# Substitutions in an antibody Fv modelled against the protease Prp

The target is the ribosomal processing cysteine protease Prp from Spirochaetota.

Target sequence: MWLASEPSQVHIDIVLAPDGIIRRVRADGHAGKAAAGNNLLCAAITVLLRSLFESWSRYPGVTLDGAAARPGQLAFRLEAFDPALTATLRGGSDILLVGLAGLQREYPDGLVVEIE

Starting Fv, numbered sequentially along each chain: VH: EVQLVQSGAEVKKPGASVKVSCKASGYVTDLGVIHWVRQAPGQGLEWMGRIDIFTGVTNYAQKFQGRVTMTRDTSISTAYMELSRLRSDDTAVYYCARARLKYWGQGTLVTVSS VL: QSVLTQPPSVSEAPRQRVTISCSGSSSNIGDNDVHWYQQLPGKAPKLLIYYNDERPAGVSDRFSGSKSGTSASLAISGLQSEDEADYYCAADDSSDDVWVFGGGTKLTVL

Predicted starting complex, target first:
Amino acid sequence: MWLASEPSQVHIDIVLAPDGIIRRVRADGHAGKAAAGNNLLCAAITVLLRSLFESWSRYPGVTLDGAAARPGQLAFRLEAFDPALTATLRGGSDILLVGLAGLQREYPDGLVVEIE
Amino acid sequence: EVQLVQSGAEVKKPGASVKVSCKASGYVTDLGVIHWVRQAPGQGLEWMGRIDIFTGVTNYAQKFQGRVTMTRDTSISTAYMELSRLRSDDTAVYYCARARLKYWGQGTLVTVSS
Amino acid sequence: QSVLTQPPSVSEAPRQRVTISCSGSSSNIGDNDVHWYQQLPGKAPKLLIYYNDERPAGVSDRFSGSKSGTSASLAISGLQSEDEADYYCAADDSSDDVWVFGGGTKLTVL
Repeated sequence: MWLASEPSQVHIDIVLAPDGIIRRVRADGHAGKAAAGNNLLCAAITVLLRSLFESWSRYPGVTLDGAAARPGQLAFRLEAFDPALTATLRGGSDILLVGLAGLQREYPDGLVVEIE
Repeated sequence: EVQLVQSGAEVKKPGASVKVSCKASGYVTDLGVIHWVRQAPGQGLEWMGRIDIFTGVTNYAQKFQGRVTMTRDTSISTAYMELSRLRSDDTAVYYCARARLKYWGQGTLVTVSS
Repeated sequence: QSVLTQPPSVSEAPRQRVTISCSGSSSNIGDNDVHWYQQLPGKAPKLLIYYNDERPAGVSDRFSGSKSGTSASLAISGLQSEDEADYYCAADDSSDDVWVFGGGTKLTVL
């Protein structure tokens, strides 16, 4: 019947350490390829990922490797942080994960989150 | 660190169904994906599908659409793959895997014979 | 029948270098990261390279990966008898939202 060509799913790969702090985030190229029907999802994902990256990059005790990629692309790694920031970074990590879970509920066929 | 432990080997007759379980340990999160991959004797790896742990949404390889059902029970950190209407060429080792197939279960041999 | 095309076998002498190719399309390798798996006889597959060119912890720097266009390569330098295994490339395919494997390459060290 319908089965139109759907936009590809957005894939996000996250490395989450046992301390609850995200160590790595990578969008699998899909964030930059959103079709018309997925523009809102891609924008929301971009805001979440970029906000975490920019927030953490402002802390003098945080070392990030990677880049805020072009719109729809992002990959970064937390290389080191001042242990005094542990609670702060855990809070940011929680917000990102809660945000991604919320987007999965709203767009259950559009977003895949792989956690290592 | 992260371990995936699968249920034991099964012997089935053609026409039956098999349900393989995959329990995750050493890992605590509501998010993630479990993949199922099989390998027939002497053959390559064949992706069967995946299930999103949080939403329960599945994506199946076209070859298995209609015969495979993937489910999960988050309360016991266990995913399941059920394959129905078995035939002899379904004899294979069935693996579960997680994190972009970084962590693999030990495999479950399913033998389909009369 | 595999979506990604690999040579069925390659062979090379010890201490030499070998390259295993993986050819796909724009919807898989073109748009998505490529991952490589090593499978020793009788064992489950092991992640060898992910995200095109990155090595997980514990993987020797003799293994390297690359991607260009719709093709990817795994290179193994300083070949050892322990490298005899089957090697698989894999990627997401955005056209169907599925994962695809190559057919596998059997490496023989002669």

All structures, and the direction of every change in binding, are computational predictions that no measurement has confirmed.

(1) The first design combines heavy-chain T55V + light-chain D92L. Thr55 rests against target Gln104, while Asp92 only grazes target His11. The pair is predicted to bind more tightly than the starting Fv and becomes the working design. Val55 now reaches target Pro108 as well as Gln104, and Leu92 lies against His11. Light-chain Asp97 moves its hydrogen bond from the target Gln9 backbone to His11, and heavy-chain Arg100 gains a salt bridge to target Glu116. Added nonpolar contact probably helps, although neither substitution can be credited alone.

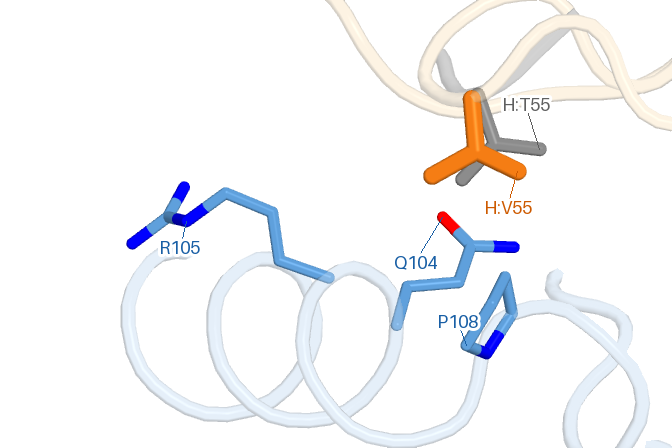
Heavy-chain T55V, with the old side chain in gray, the new one in orange, and target Gln104, Arg105 and Pro108 in blue. These views use one predicted model apiece and draw its polar contacts as dashes; the text goes by what most predictions agree on, which may be fewer bonds.

(2) In heavy-chain F54Y + light-chain D97L, the original phenylalanine lies on Ala101 and Arg105 of a target helix, and the aspartate touches target Gln9 and hydrogen-bonds to His11. This design underperforms the working design by a wide margin in silico and is set aside. No reliable pose emerges, so it is unclear whether the added hydroxyl, the loss of a polar side chain or both are responsible.

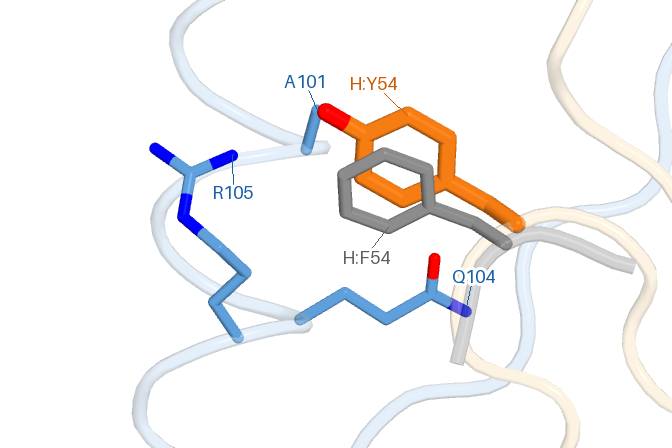
Heavy-chain F54Y, superimposed on the earlier design's pose, with target Ala101, Gln104 and Arg105.

(3) Light-chain E54Q neutralizes a CDR-L2 glutamate that forms salt bridges with target Arg24 and Arg77. Predicted affinity is much lower, and Glu54 is retained. The lost charge is a tempting explanation, but the Fv cannot be placed with confidence, and there are no new contacts from which to establish a cause.

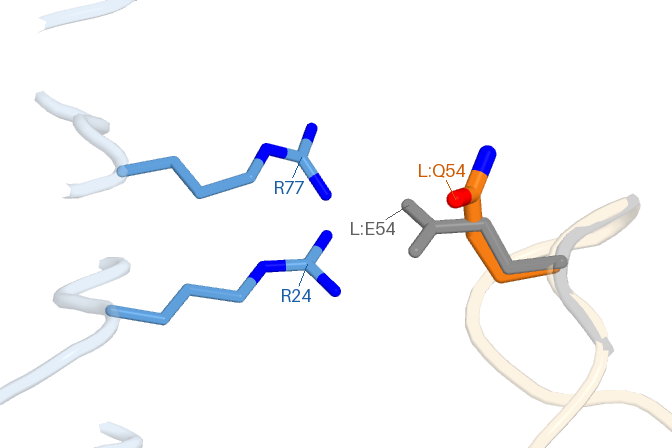
Light-chain E54Q, overlaid on the earlier design's pose, with target Arg24 and Arg77.

(4) Heavy-chain V57A shortens a CDR-H2 side chain that sits against Pro108 in a target loop. The substitution is predicted to stabilize the complex and is carried forward. Ala57 only brushes target Pro108 and Asp109, but heavy-chain Thr29 now meets target Leu16 and Ile115, and heavy-chain Arg50 meets target Val112. The smaller residue may let neighbouring parts of the heavy chain settle closer to the target.

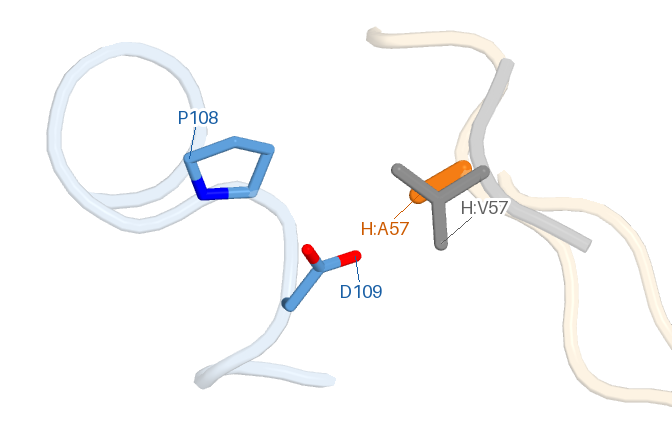
Heavy-chain V57A beside target Pro108 and Asp109.

(5) The next design is heavy-chain F54Y + R100Q. Phe54 contacts target Ala101 and Arg105, while Arg100, in CDR-H3, forms salt bridges with target Asp13 and Glu116 and a backbone hydrogen bond to Glu114. The design is predicted to bind far more weakly and is dropped. It yields no trustworthy pose. Removing a positive charge from an acidic patch could be costly, but Tyr54 also appears in design 2 and is equally suspect.

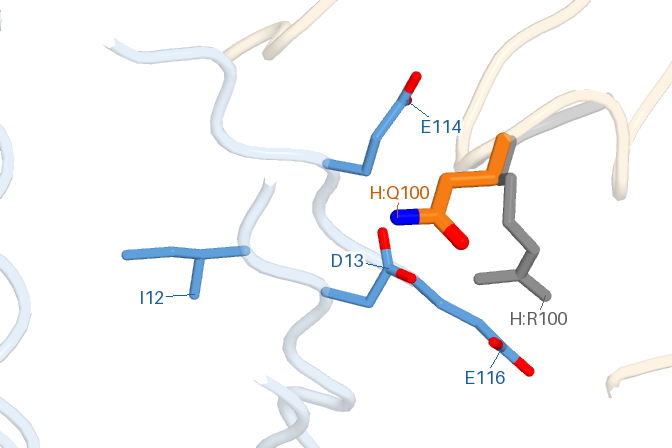
Heavy-chain R100Q, placed on the earlier design's pose, with target Ile12, Asp13, Glu114 and Glu116.

(6) Heavy-chain V33T + D52T replaces a CDR-H1 valine lying against target Glu114 and a CDR-H2 aspartate hydrogen-bonded to target Gln104. Predicted affinity is higher, and both substitutions enter the working design. Thr33 contacts target Val112 and Glu114 and hydrogen-bonds to the Val113 backbone, while heavy-chain His35 gains packing against Glu114. Thr52 gives up the bond to Gln104, and the contacts of heavy-chain Thr29 with target Leu16 and heavy-chain Arg50 with Val112 lapse. Threonine plausibly suits position 33 because it keeps valine's shape while offering a hydroxyl to the target strand, though this design cannot separate the two substitutions.

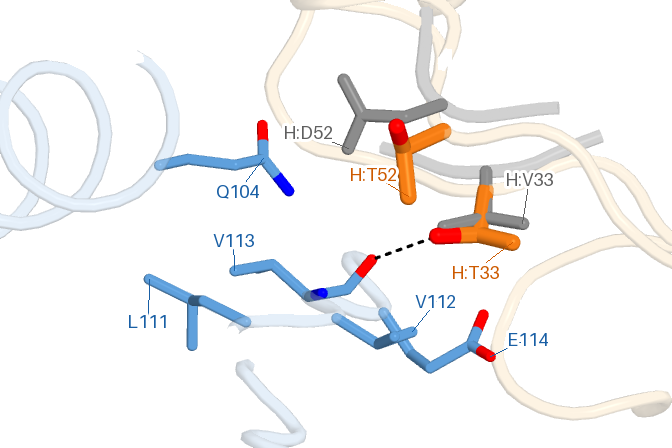
Heavy-chain V33T + D52T with target Gln104, Leu111, Val112, Val113 and Glu114.

(7) Heavy-chain V55L + R98S enlarges the valine touching target Gln104 and Pro108 and removes an arginine that hydrogen-bonds to the target Ile115 backbone. The combination is predicted to destabilize the complex severely and is not kept. Crowding at position 55 and loss of the backbone bond are both possible causes, but the pose is too uncertain to show either.

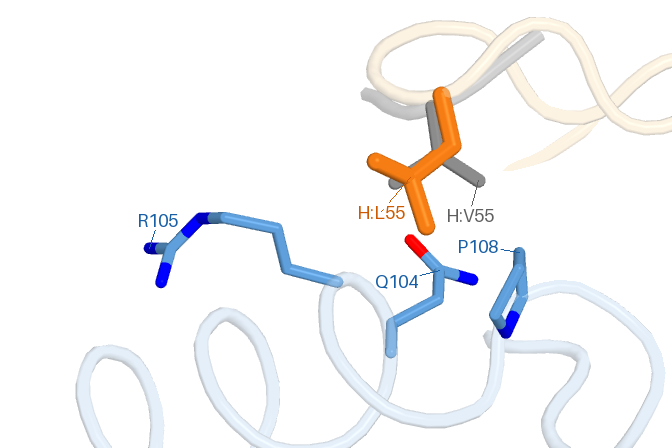
Heavy-chain V55L, superimposed on the earlier design's pose, with target Gln104, Arg105 and Pro108.

(8) Heavy-chain F54H + R100K alters the ring on target Ala101 and Arg105 and the arginine that engages target Asp13 and Glu114. Predicted affinity is essentially unchanged, so the working design stands. His54 keeps the ring's contacts and adds hydrogen bonds to target Gln104 and Arg105. Lys100 preserves both the salt bridge to Asp13 and the backbone bond to Glu114. Each replacement seems able to do its predecessor's job, although opposing effects could be cancelling.

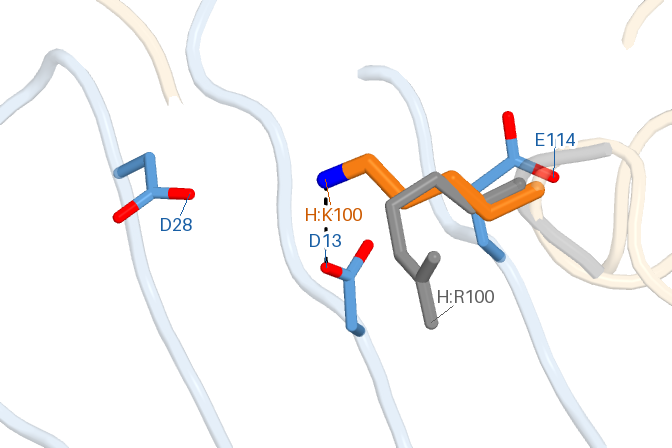
Heavy-chain R100K among target Asp13, Asp28 and Glu114.

(9) Light-chain D33S removes a CDR-L1 carboxylate that pairs with target Arg26 but also lies near the negatively charged target Asp28. The design performs about as well as the working design in silico and is not adopted. Ser33 makes only glancing contact with Asp28. The loss of an attraction is probably offset by relief from a repulsion.

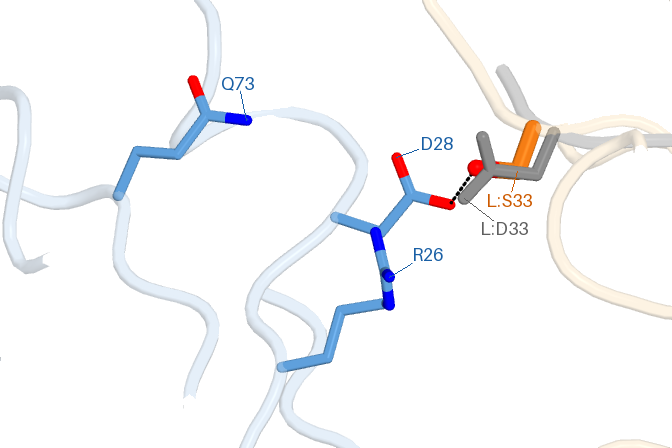
Light-chain D33S with target Arg26, Asp28 and Gln73.

(10) Heavy-chain T33I changes the threonine that contacts target Val112 and Glu114 and bonds to the Val113 backbone. This design is predicted to bind much more weakly, and Thr33 stays. Ile33 touches the same stretch of strand but cannot make the hydrogen bond. Heavy-chain His35 also loses its packing against Glu114, and heavy-chain Arg50 its bond to target Gln9. Taken with design 6, this suggests that the site favors a compact hydroxyl-bearing residue over extra nonpolar bulk.

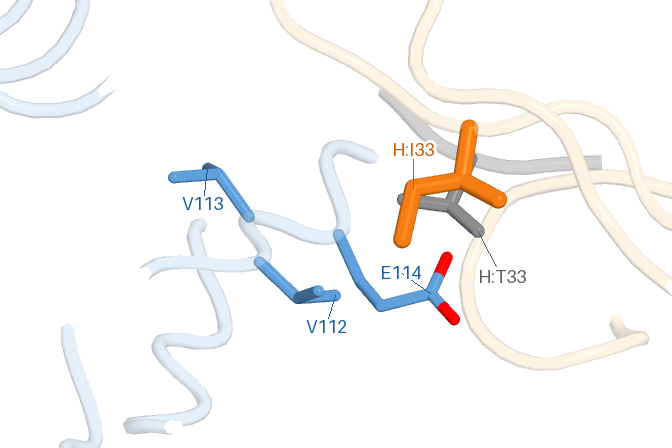
Heavy-chain T33I against target Val112, Val113 and Glu114.

(11) In heavy-chain H35I + K102R, the outgoing histidine hydrogen-bonds to target Glu114, and the lysine forms a salt bridge with target Glu116. The design underperforms heavily in silico and is discarded. Arg102 keeps the salt bridge, whereas Ile35 scarcely reaches Glu114. Heavy-chain Arg50 and Arg98 also lose their hydrogen bonds to the target. Depriving Glu114 of a polar partner is the likelier cause, though neither substitution is tested alone.

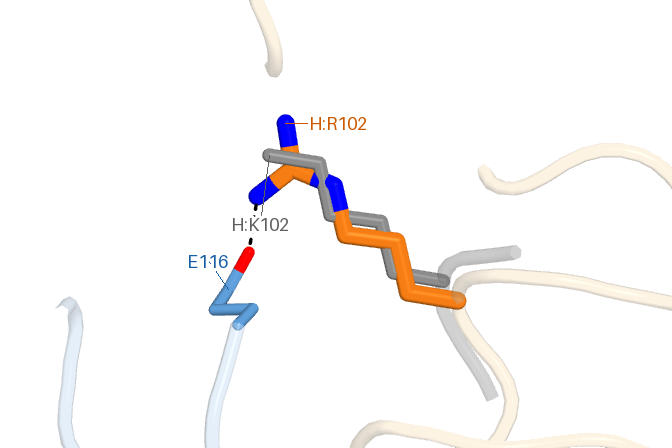
Heavy-chain K102R beside target Glu116.

(12) Heavy-chain G32Y + light-chain D31N replaces a glycine that skims target Val113 and Ile115 and an aspartate that has no persistent target contact in the working design. Predicted affinity is far lower, and neither substitution is retained. Asn31 gains a backbone hydrogen bond to target Arg70, but Tyr32 hardly engages Val113, and heavy-chain Thr33 and His35 lose their packing on the target strand. A bulky ring in place of glycine may displace CDR-H1 or alter its conformation.

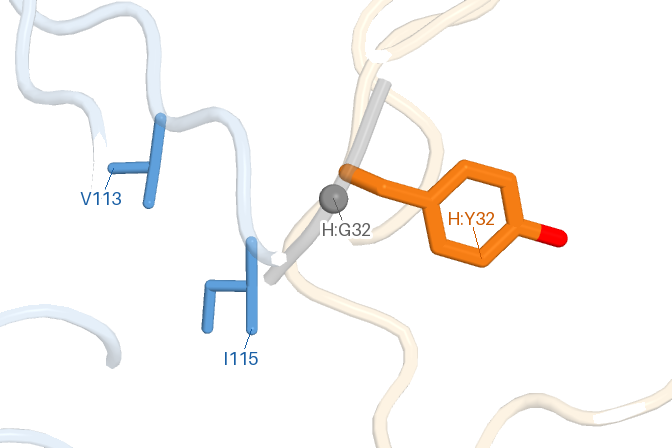
Heavy-chain G32Y near target Val113 and Ile115.

(13) Heavy-chain L31A trims a CDR-H1 leucine that spans Leu97 and Ala101 of the target helix and Val113 and Ile115 of the strand. The substitution is predicted to destabilize the complex greatly and is rejected. Ala31 retains only the Ile115 contact, and heavy-chain Arg50 loses its bond to target Gln9. New polar contacts from the light chain to target His30 and Arg70 do not compensate, probably because a methyl group leaves most of the hydrophobic patch uncovered.

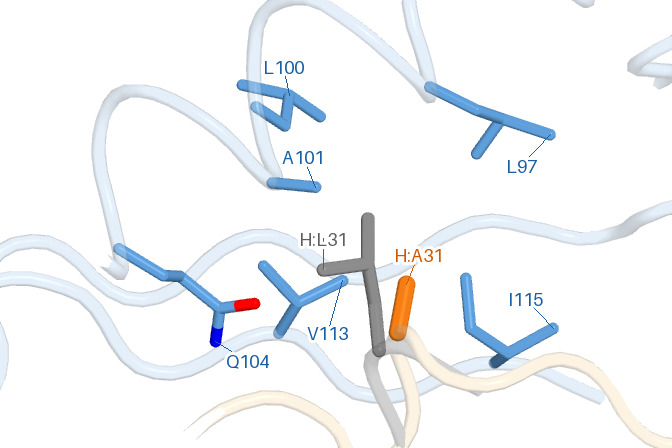
Heavy-chain L31A with target Leu97, Leu100, Ala101, Gln104, Val113 and Ile115.

(14) Heavy-chain R50Q + Y103P exchanges an arginine hydrogen-bonded to target Gln9 and a tyrosine resting on target Glu116. The Fv is predicted to bind far more weakly, leaving the working design in place. Gln50 only grazes target Gln9, His11 and Val112, and Pro103 makes no lasting contact. Heavy-chain Thr33 and Ala57 also lose packing. Glutamine may be too short and proline may distort CDR-H3, but their shares cannot be separated.

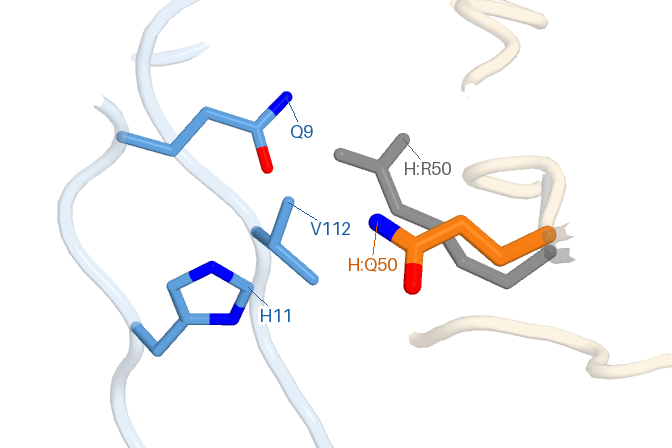
Heavy-chain R50Q with target Gln9, His11 and Val112.

(15) Heavy-chain L31W + light-chain G30K enlarges both the leucine on target Leu97, Ala101, Val113 and Ile115 and a glycine with no regular target partner. In silico the pair underperforms markedly, and it is not carried forward. Trp31 keeps the other contacts but misses Val113, heavy-chain Arg98 loses its bond to the Ile115 backbone, and Lys30 remains unengaged. Alongside design 13, this suggests that the patch fits a leucine-sized residue, although an effect of the lysine cannot be excluded.

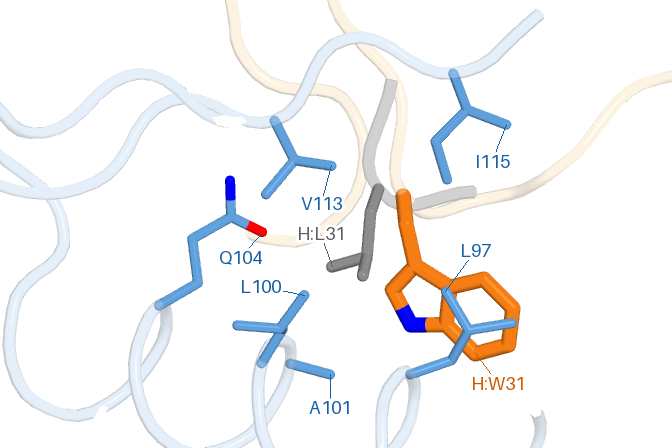
Heavy-chain L31W with target Leu97, Leu100, Ala101, Gln104, Val113 and Ile115.

(16) Heavy-chain V55S + R98G shrinks the valine on target Gln104 and Pro108 and the arginine bonded to the target Ile115 backbone. Predicted affinity is much lower, so both existing residues remain. Ser55 has only marginal contact with the valine's partners, and Gly98 has no stable contact. Designs 7 and 16 change the size of residue 55 in opposite directions, yet both remove Arg98, which points to the arginine without ruling out a narrow preference for valine.

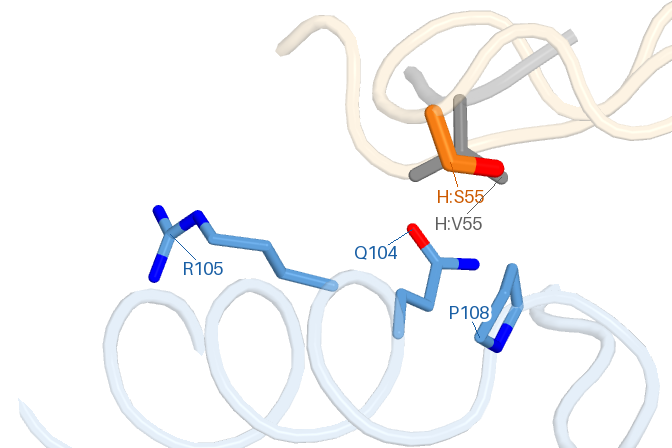
Heavy-chain V55S beside target Gln104, Arg105 and Pro108.

(17) Light-chain Y50F + E54G alters a framework tyrosine that hydrogen-bonds to target Arg24 and the glutamate that forms a salt bridge with the same residue. The design is predicted to bind about as tightly as the working design, which is kept. Phe50 merely brushes Arg24, and Gly54 has no consistent partner. These polar contacts therefore appear dispensable here, and charge loss alone is a poor explanation for design 3, whose outcome remains unexplained.

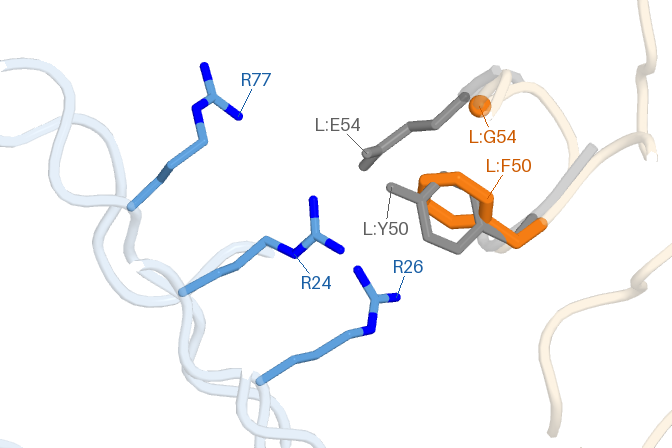
Light-chain Y50F + E54G with target Arg24, Arg26 and Arg77.

(18) Light-chain D33S + D97N neutralizes the aspartate near target Arg26 and Asp28 and the one that touches target Gln9 and bonds to His11. The predicted stability of the complex is little changed, and the pair is not adopted. Ser33 again skims Asp28, while Asn97 stays on Gln9 and bonds to the target Pro7 backbone instead of His11. Heavy-chain Asn59 gains a bond to Gln9, and heavy-chain Arg50 regains contact with target Val112. One set of polar interactions apparently stands in for another.

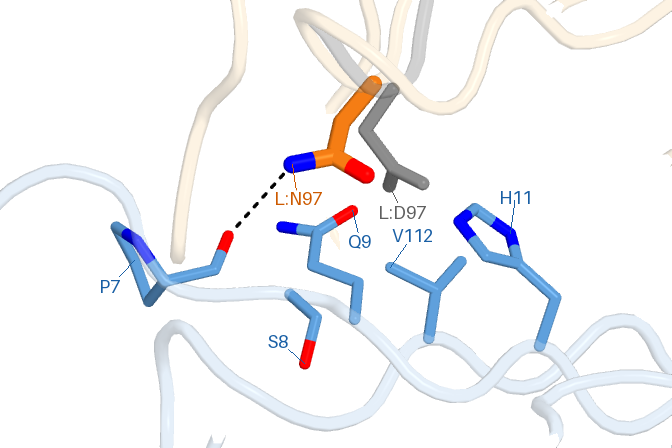
Light-chain D97N with target Pro7, Ser8, Gln9, His11 and Val112.

The best design overall is design 6, which carries heavy-chain V33T + D52T + T55V + V57A and light-chain D92L. It has a confidently modelled interface and is predicted to bind much more tightly than the starting Fv.

Its sequence is: VH: EVQLVQSGAEVKKPGASVKVSCKASGYVTDLGTIHWVRQAPGQGLEWMGRITIFVGATNYAQKFQGRVTMTRDTSISTAYMELSRLRSDDTAVYYCARARLKYWGQGTLVTVSS VL: QSVLTQPPSVSEAPRQRVTISCSGSSSNIGDNDVHWYQQLPGKAPKLLIYYNDERPAGVSDRFSGSKSGTSASLAISGLQSEDEADYYCAALDSSDDVWVFGGGTKLTVL

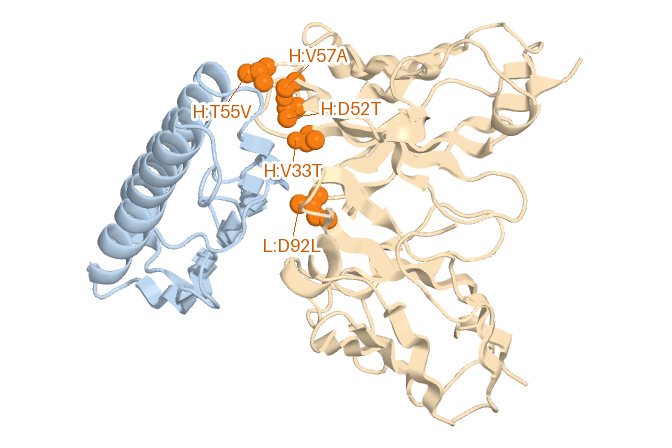
The whole final complex, with the target in pale blue, the Fv in pale orange and the side chains that differ from the start as orange spheres.

The predictions favor a binder whose heavy chain grips the target strand from Val112 to Glu116 and the neighbouring helix. Heavy-chain position 31 does best with leucine on the hydrophobic patch between them, and position 33 with threonine bonding to the strand backbone. Paired substitutions suggest, less firmly, keeping heavy-chain Gly32 for its small size, His35 as a partner for target Glu114, Arg98 for the target Ile115 backbone, Arg50 for target Gln9 and Tyr103 against target Glu116. The acidic target residues Asp13 and Glu116 are met by positive charges at heavy-chain positions 100 and 102, with lysine apparently serving as well as arginine at 100.

Around the target helix and Pro108, the favored heavy-chain residues are phenylalanine or histidine at 54, valine at 55 and the small alanine at 57. On the light chain, leucine at 92 against target His11 belongs to a favorable pair, while Ser33, Asn97 and Phe50 together with Gly54 are tolerated without predicted gain.

The predictions argue directly against alanine at heavy-chain 31, isoleucine at heavy-chain 33 and, for unclear reasons, glutamine at light-chain 54. They also disfavor designs containing heavy-chain Trp31, Tyr32, Tyr54, Gln100 or Pro103, or light-chain Leu97, although each is seen only in combination. In general they favor closely fitting side chains that preserve the hydrogen bonds along the target strand over added bulk.